Biochemist: The target is a HicB family antitoxin from a Brachyspira type II toxin-antitoxin system.

Target sequence: MNKKFFAYIEYDKETDVYVGYIPSIAGAHTQADTLEELYIKLKEVLDLCLEEMDSDEINTIPEFVKIEEIELV

Starting nanobody: EVQLQASGGGLVQAGGSLRLSCAASGRAASRYTTAWFRQAPGKEREFVTAIDWNGRFTSYTDSVKGRFTISRDNAKNTVYLEMNSLKPEDTAVYYCATSSLGVGVLVAREGLYEYWGQGTQVTVSS

A model of the two together, with the target as the first chain:
């Protein structure tokens, strides 16, 4: 069964790149000039992390539920 | 694309302190994972510590925990290594290295790092 992973993606105006990280895996992130390149690199990050994790570590990865917009005003 | 300048090494007595700097230049360098590795004469290069680009994830090899502290100043694109309670066993050339990939548990793998500094010598005498 394939695990689903979600990336949080930001455009960083200071450095003019897209930054993405995978909240369910501590320290998993990358950046790229385009969203297409970012997706490729995020998949590379995922492949590397999962390749080195044993079954116990994989079983502790939190299950995704949802992303919620919270409006204060 | 990214260039690194490691500095701050020197000769110090056991129990002393040093602060190493890894200054980075290049596009989006403030968004890279940075690590310190060291190599003593006749030994393989070993992982010392790493910090992710936003400073939230840090990792230390066991032999330096509690004595070394890694930090970063993204305004200066510089990563620092505060080394305290130095021991002769810490004598080595210290290299900083960076990667555009943050892979958390894999920060100790040399193959992850795309750009390397020239190194700075730290010598700890008895």
């Amino acid at each position: 069964m394939n695990k689903k992973f979600f990336a949080y993606i930001e455009y960083d105006k200071e450095t003019d790149v897209y930054v993405g990280y995978i909240p369910s895996i501590a320290g998993a992130h990358t950046q790229a000039d385009t969203l297409e390149e970012l997706y490729i690199k995020l998949k590379e990050v995922l492949d590397l992390c999962l390749e080195e994790m044993d079954s116990d570590e994989i079983n502790t990865i939190p299950e995704f539920v949802k992303i919620e917009e919270i409006e204060l005003v | 694309e990214v260039q690194l300048q490691a500095s701050g090494g020197g000769l110090v007595q056991a129990g002393g302190s040093l602060r190493l700097s890894c200054a980075a230049s290049g596009r989006a360098a403030s968004r890279y994972t940075t690590a310190w590795f060291r190599q003593a004469p006749g030994k393989e290069r070993e992982f010392v510590t790493a910090i992710d680009w936003n400073g939230r994830f840090t990792s230390y090899t066991d032999s330096v925990k509690g004595r070394f502290t890694i930090s970063r100043d993204n305004a200066k694109n510089t990563v620092y290594l505060e080394m305290n309670s130095l021991k002769p066993e810490d004598t080595a050339v210290y290299y900083c290295a960076t990667s555009s990939l943050g892979v958390g548990v894999l920060v100790a793998r040399e193959g992850l790092y795309e750009y390397w500094g020239q190194g700075t010598q730290v010598t700890v005498s008895s």

All structures and binding effects here are computed, not measured.

Numbering sequentially along each chain, how do the nanobody mutations A28T, V103I and R109N fare?

Structural biologist: The variant ranks lower, with no reliable pose. Originally, Ala28 in CDR1 touches target Val17. In CDR3, Val103 nestles against the target's helical Val45, Leu48 and Cys49, and Arg109 pairs with target Glu52. Crowding or lost charge could be responsible.

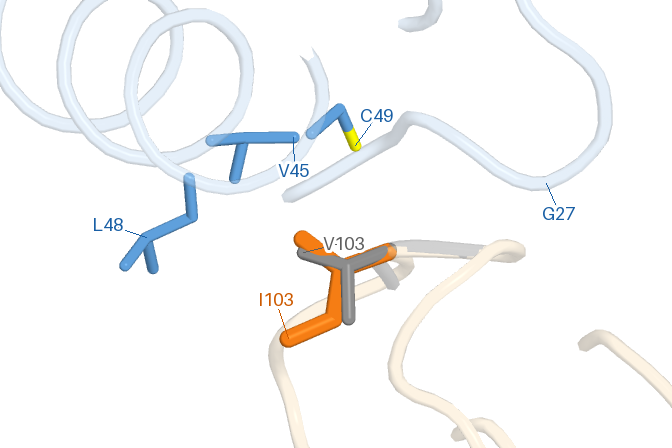
V103I beside target Val45, Leu48 and Cys49, with the old side chain gray, the new orange and target residues blue. Here and below, any dashes link polar atoms that lie close in one sampled model; the text counts only contacts that most of the models share.

Biochemist: What about A28G and T33D, in CDR1?

Structural biologist: They rank about level with the start. Gly28 gives up target Val17 and only grazes Gln31, while binder Asp33 hydrogen-bonds to target His29 as threonine did.

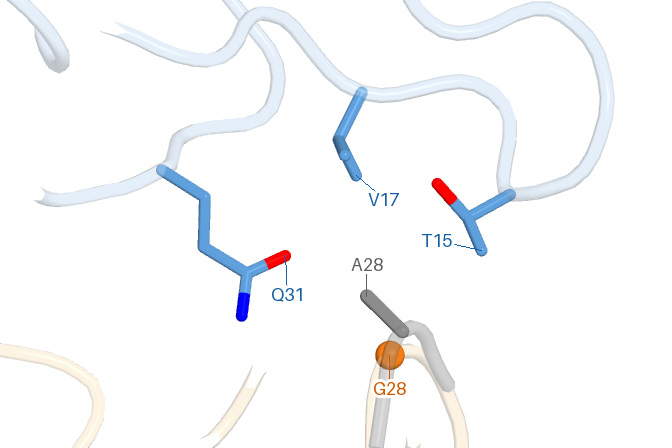
A28G near target Thr15, Val17 and Gln31.

Biochemist: And G102D with L106I, in CDR3?

Structural biologist: That pair is inferior by the score and cannot be placed confidently. Gly102 normally bonds backbone to backbone with target His29, an approach that may leave little room for a side chain. Leu106 ordinarily rests on target Leu48 and Glu52.

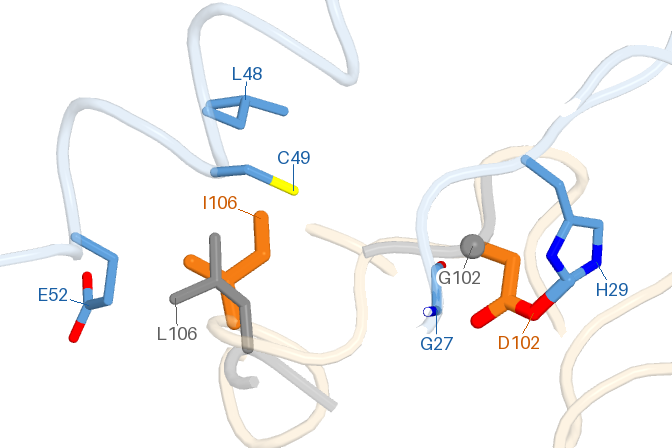
G102D and L106I with target His29, Leu48 and Glu52.

Biochemist: Suppose V103I comes with Y32W?

Structural biologist: It ranks lower, its pose uncertain. Both mutations add bulk at existing contacts: Tyr32 against target Gln31, and Val103 against the helix. Either could be at fault.

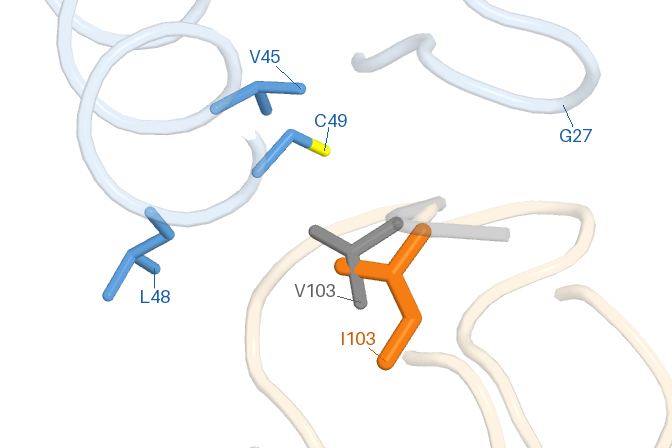
V103I facing target Val45, Leu48 and Cys49.

Biochemist: How do R27S, W53E and R109H do?

Structural biologist: They rank lower, without a dependable pose. The mutations remove Arg27's salt bridges to target Asp16 and Asp33, Arg109's partnering of target Glu52, and the CDR2 tryptophan covering target Val19, Tyr21 and His29. Shifting the charge negative plausibly suits this acidic surface poorly.

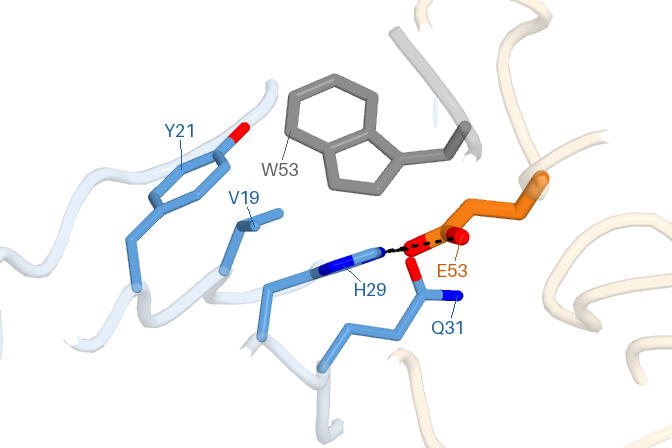
W53E by target Val19, Tyr21 and His29.

Biochemist: What happens with D52E and G102W?

Structural biologist: The variant is inferior by the score, and no convincing pose emerges. Binder Asp52, in CDR2, only brushes target His29. I suspect tryptophan obstructs the backbone pairing at 102, though that mutation isn't isolated.

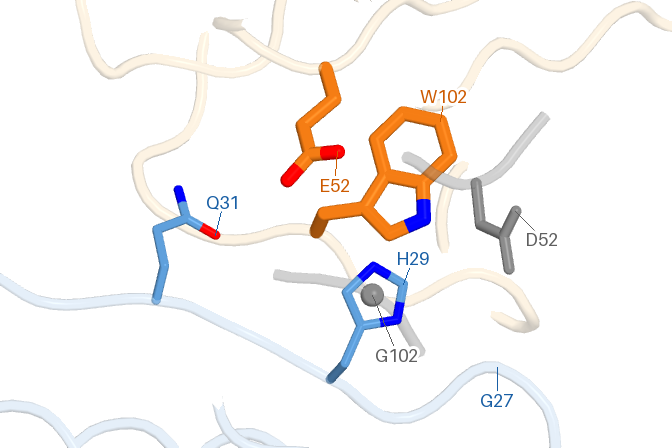
G102W and D52E around target Gly27 and His29.

Biochemist: Take G104P, V105K and V107L, all in CDR3.

Structural biologist: This variant ranks higher and becomes the working design. Proline trades glycine's backbone hydrogen bond with target Gly27 for packing there, perhaps stiffening the loop. Val105 hardly reached target Ala26, whereas lysine lies along Glu52 and forms a salt bridge with Glu57, complementing their charge. Position 107 makes no lasting contact either way. The mutations share the credit, and some CDR1 contacts are lost.

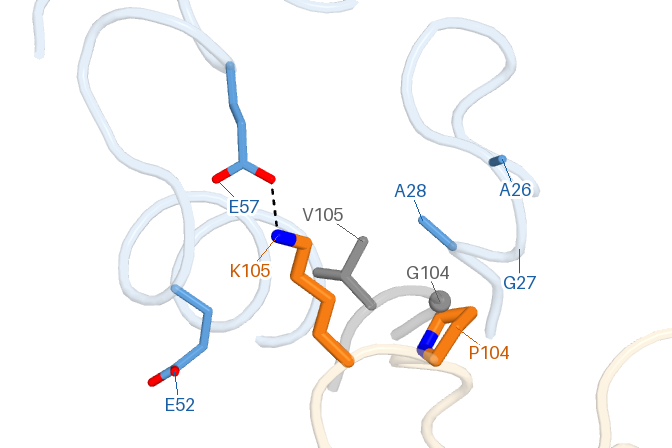
G104P and V105K with target Gly27, Glu52 and Glu57.

Biochemist: From there, what do Y32F, F57L and P104Y give?

Structural biologist: A far lower rank, and no trustworthy pose. In the working design, CDR2's Phe57 lies against target Ala26 and Gly27, Pro104 against Gly27, and Tyr32 against Gln31. Altering both contacts with that small target loop may spoil the fit.

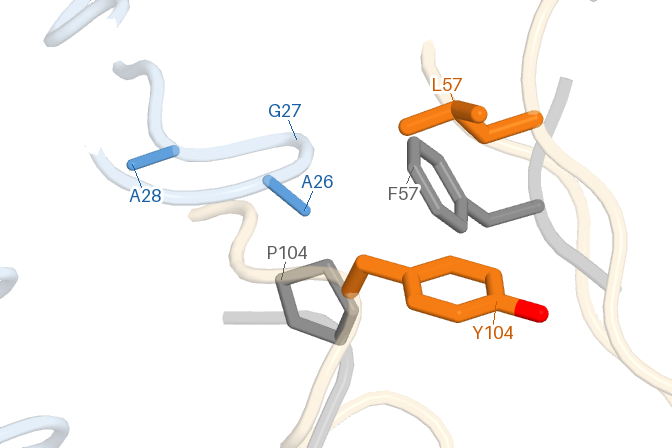
P104Y and F57L at target Ala26 and Gly27.

Biochemist: And P104Y alongside W53I and L106I?

Structural biologist: That ranks lower. Tyr104 moves to target Ala26, packing there and bonding through its backbone. Ile53 still meets target His29, and Ile106 keeps Leu48 and Glu52. Despite gains in CDR1, Val103 loses target Leu48 and Tyr32 loses Gln31, so the fit may be looser.

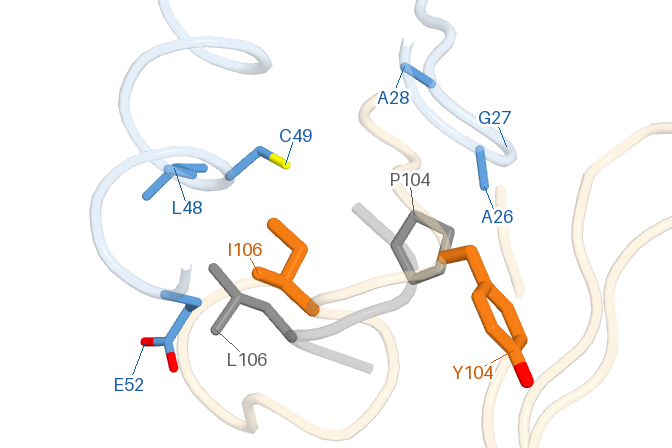
L106I and P104Y near target Ala26, Leu48 and Glu52.

Biochemist: Where do Y32H, S100T and L106F land?

Structural biologist: Lower than the working design. His32 scarcely reaches target Gln31, where tyrosine packed. Thr100, in CDR3, preserves serine's hydrogen bonds to target Thr30 and Lys41 and also touches Gln31, while Phe106 retains leucine's partners. With new bonds appearing elsewhere, the contacts don't readily explain the drop.

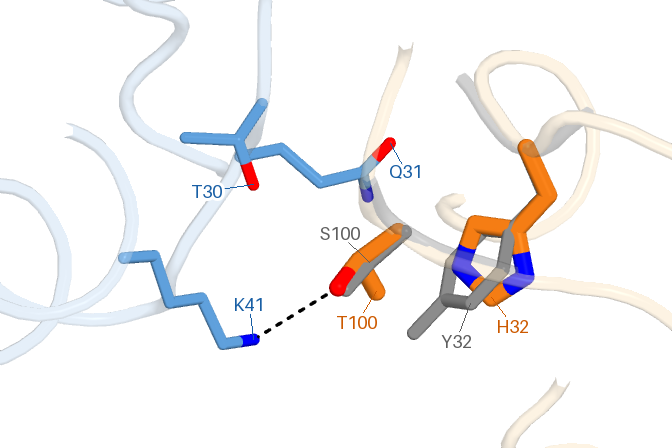
S100T and Y32H with target Thr30, Gln31 and Lys41.

Biochemist: What of A28G, Y32D and T34V, in CDR1?

Structural biologist: They are superior by the score and carry forward. Asp32 hydrogen-bonds to target Gln31 instead of leaning on it, a sensible match for an amide. Gly28 skims target Thr15, Val17 and Gln31, where alanine had no stable contact. Position 34 stays uninvolved. The new bond may help, but isn't tested alone.

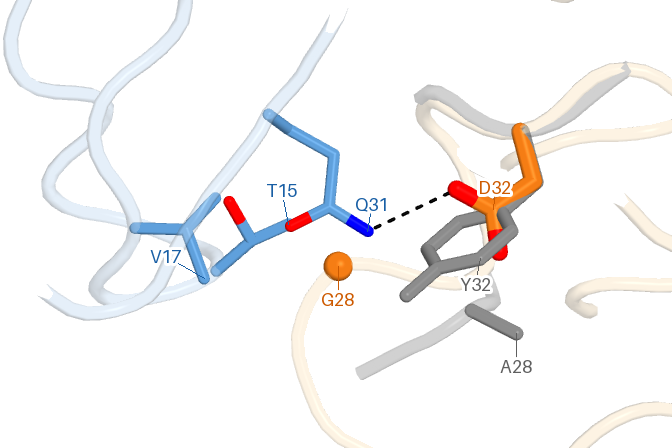
A28G and Y32D near target Thr15, Val17 and Gln31, with the old binder overlaid on the new pose.

Biochemist: How about T33Y, S100R and K105R?

Structural biologist: The variant ranks far lower. Arg100 gains a salt bridge to target Glu44 but loses serine's contacts with Lys41 and Gln31. Tyr33 packs against target His29, which threonine only grazed, and bonds to Gly27's backbone. Arg105 keeps lysine's partners. Meanwhile, Phe57 leaves target Ala26 and Gly27, suggesting the added bulk displaces it.

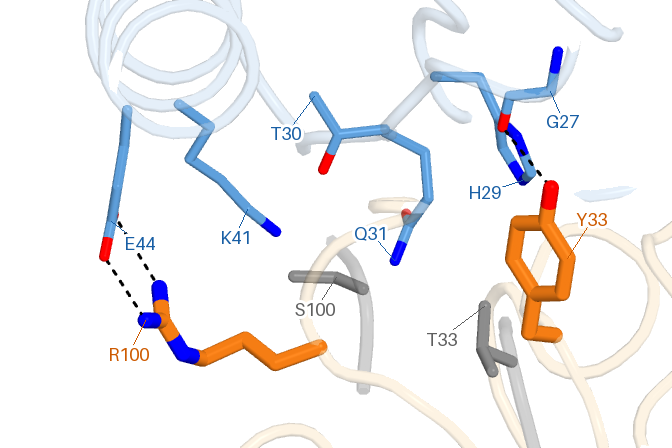
S100R and T33Y among target Gly27, His29, Lys41 and Glu44.

Biochemist: And G28A, R31L and V103M?

Structural biologist: Far inferior by the score, with the pose unresolved. Besides restoring alanine's methyl group in CDR1, this removes Arg31's salt bridge to target Asp12 and puts a longer side chain where Val103 fits the helix. Their effects can't be separated.

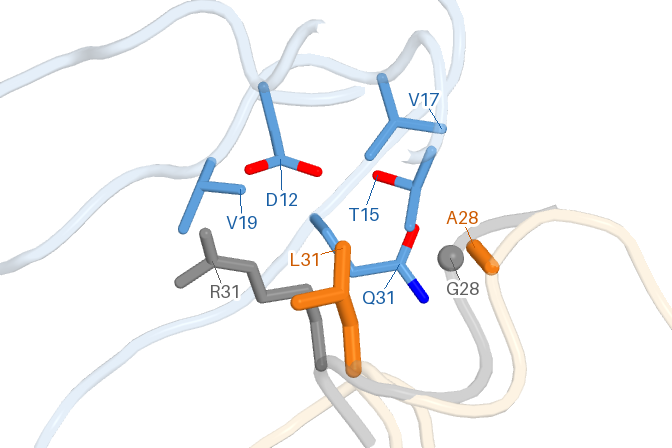
R31L and G28A by target Asp12, Thr15 and Gln31.

Biochemist: What comes of D32Y, S100T and K105L?

Structural biologist: They rank lower. Tyr32 gives up the hydrogen bond to target Gln31. Leu105 still touches target Glu52 but loses lysine's bond to its backbone and the bridge to Glu57. Thr100 matches serine's contacts, so the lost polar interactions are likelier causes.

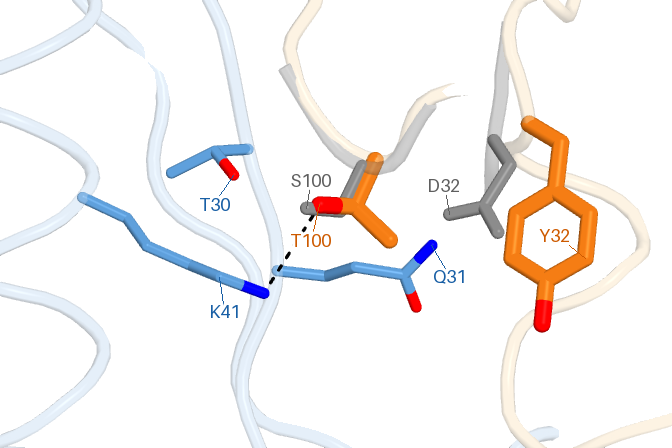
S100T and D32Y beside target Thr30, Gln31 and Lys41.

Biochemist: If D32Y is paired with R27K?

Structural biologist: The pair is inferior by the score. Lys27 maintains arginine's bridges to target Asp16 and Asp33 and adds packing, while Tyr32 replaces the hydrogen bond to target Gln31 with simple contact. That loss, shared with the previous variant, hints that aspartate matters.

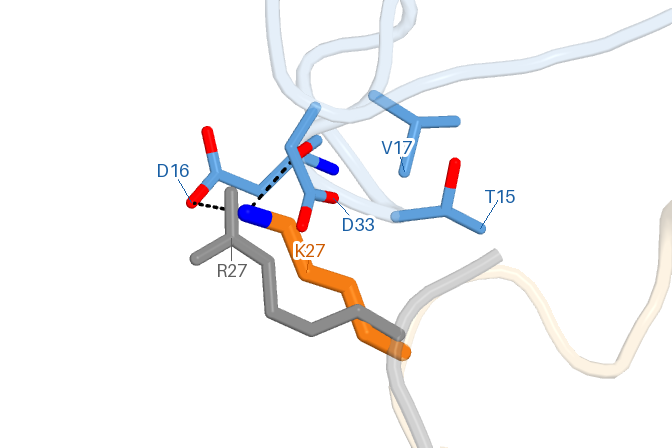
R27K with target Asp16, Val17 and Asp33.

Biochemist: How do T33D in CDR1 and S99P in CDR3 compare?

Structural biologist: They rank higher and join the working design. Position 33 only brushes target His29 before and after, and position 99 makes no persistent contact. The effect seems indirect, perhaps through loop shape: binder Gly28 gains backbone hydrogen bonds to target Thr15 and Gln31, and Ser30 meets Thr15, though Arg27 and Arg31 lose some contacts. T33D appeared earlier in a neutral pair, but that doesn't establish proline as the cause.

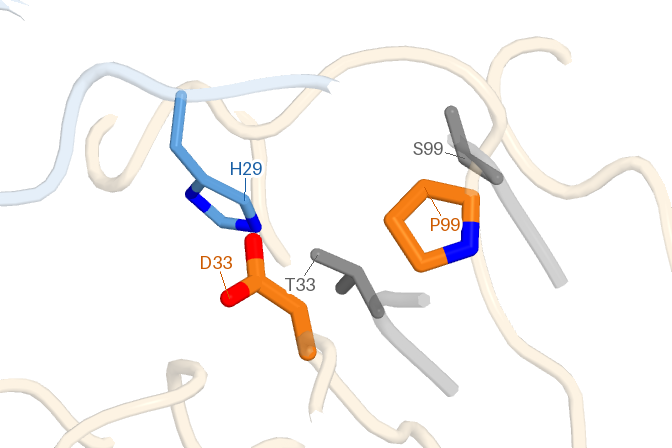
T33D and S99P with target His29.

Biochemist: Which design is best overall?

Structural biologist: That last one, which ranks far higher than the start and has a confidently predicted interface. It carries A28G, Y32D, T33D, T34V, S99P, G104P, V105K and V107L.

Final sequence: EVQLQASGGGLVQAGGSLRLSCAASGRGASRDDVAWFRQAPGKEREFVTAIDWNGRFTSYTDSVKGRFTISRDNAKNTVYLEMNSLKPEDTAVYYCATPSLGVPKLLAREGLYEYWGQGTQVTVSS

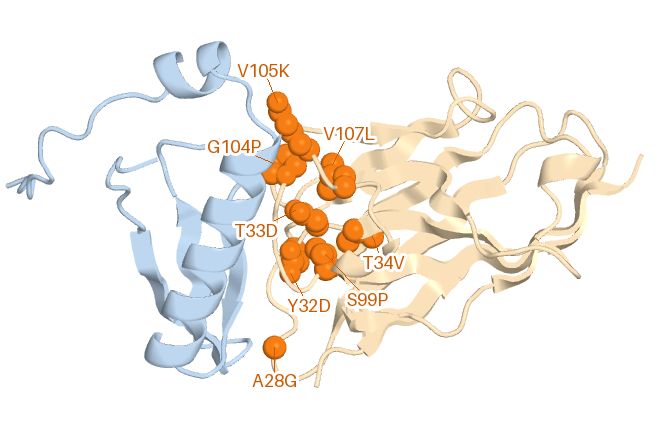
The final complex, target pale blue and binder pale orange, with side chains that differ from the start as orange spheres.

Biochemist: So what does this target want from a binder?

Structural biologist: The predictions favor a closely fitted CDR3. Hydrophobic Leu101, Val103 and Leu106 cover the target helix around Val45 and Leu48. Small Ser100 and Gly102 bond through their backbones to target Thr30 and His29, and Pro104 sits against Gly27.

At the edges, they favor positive side chains: Arg27 for target Asp16 and Asp33, and Lys105 for Glu52 and Glu57. Aromatic Trp53 covers target Val19, Tyr21 and His29, while Phe57 meets Ala26. CDR1 does best with glycine at 28 and a short hydrogen-bond acceptor at 32, where aspartate finally bonds to target His29.

They disfavor extra bulk at binder positions 100, 102 and 103, tyrosine at 104, and stripping away those positive charges, although each lesson rests on combined mutations.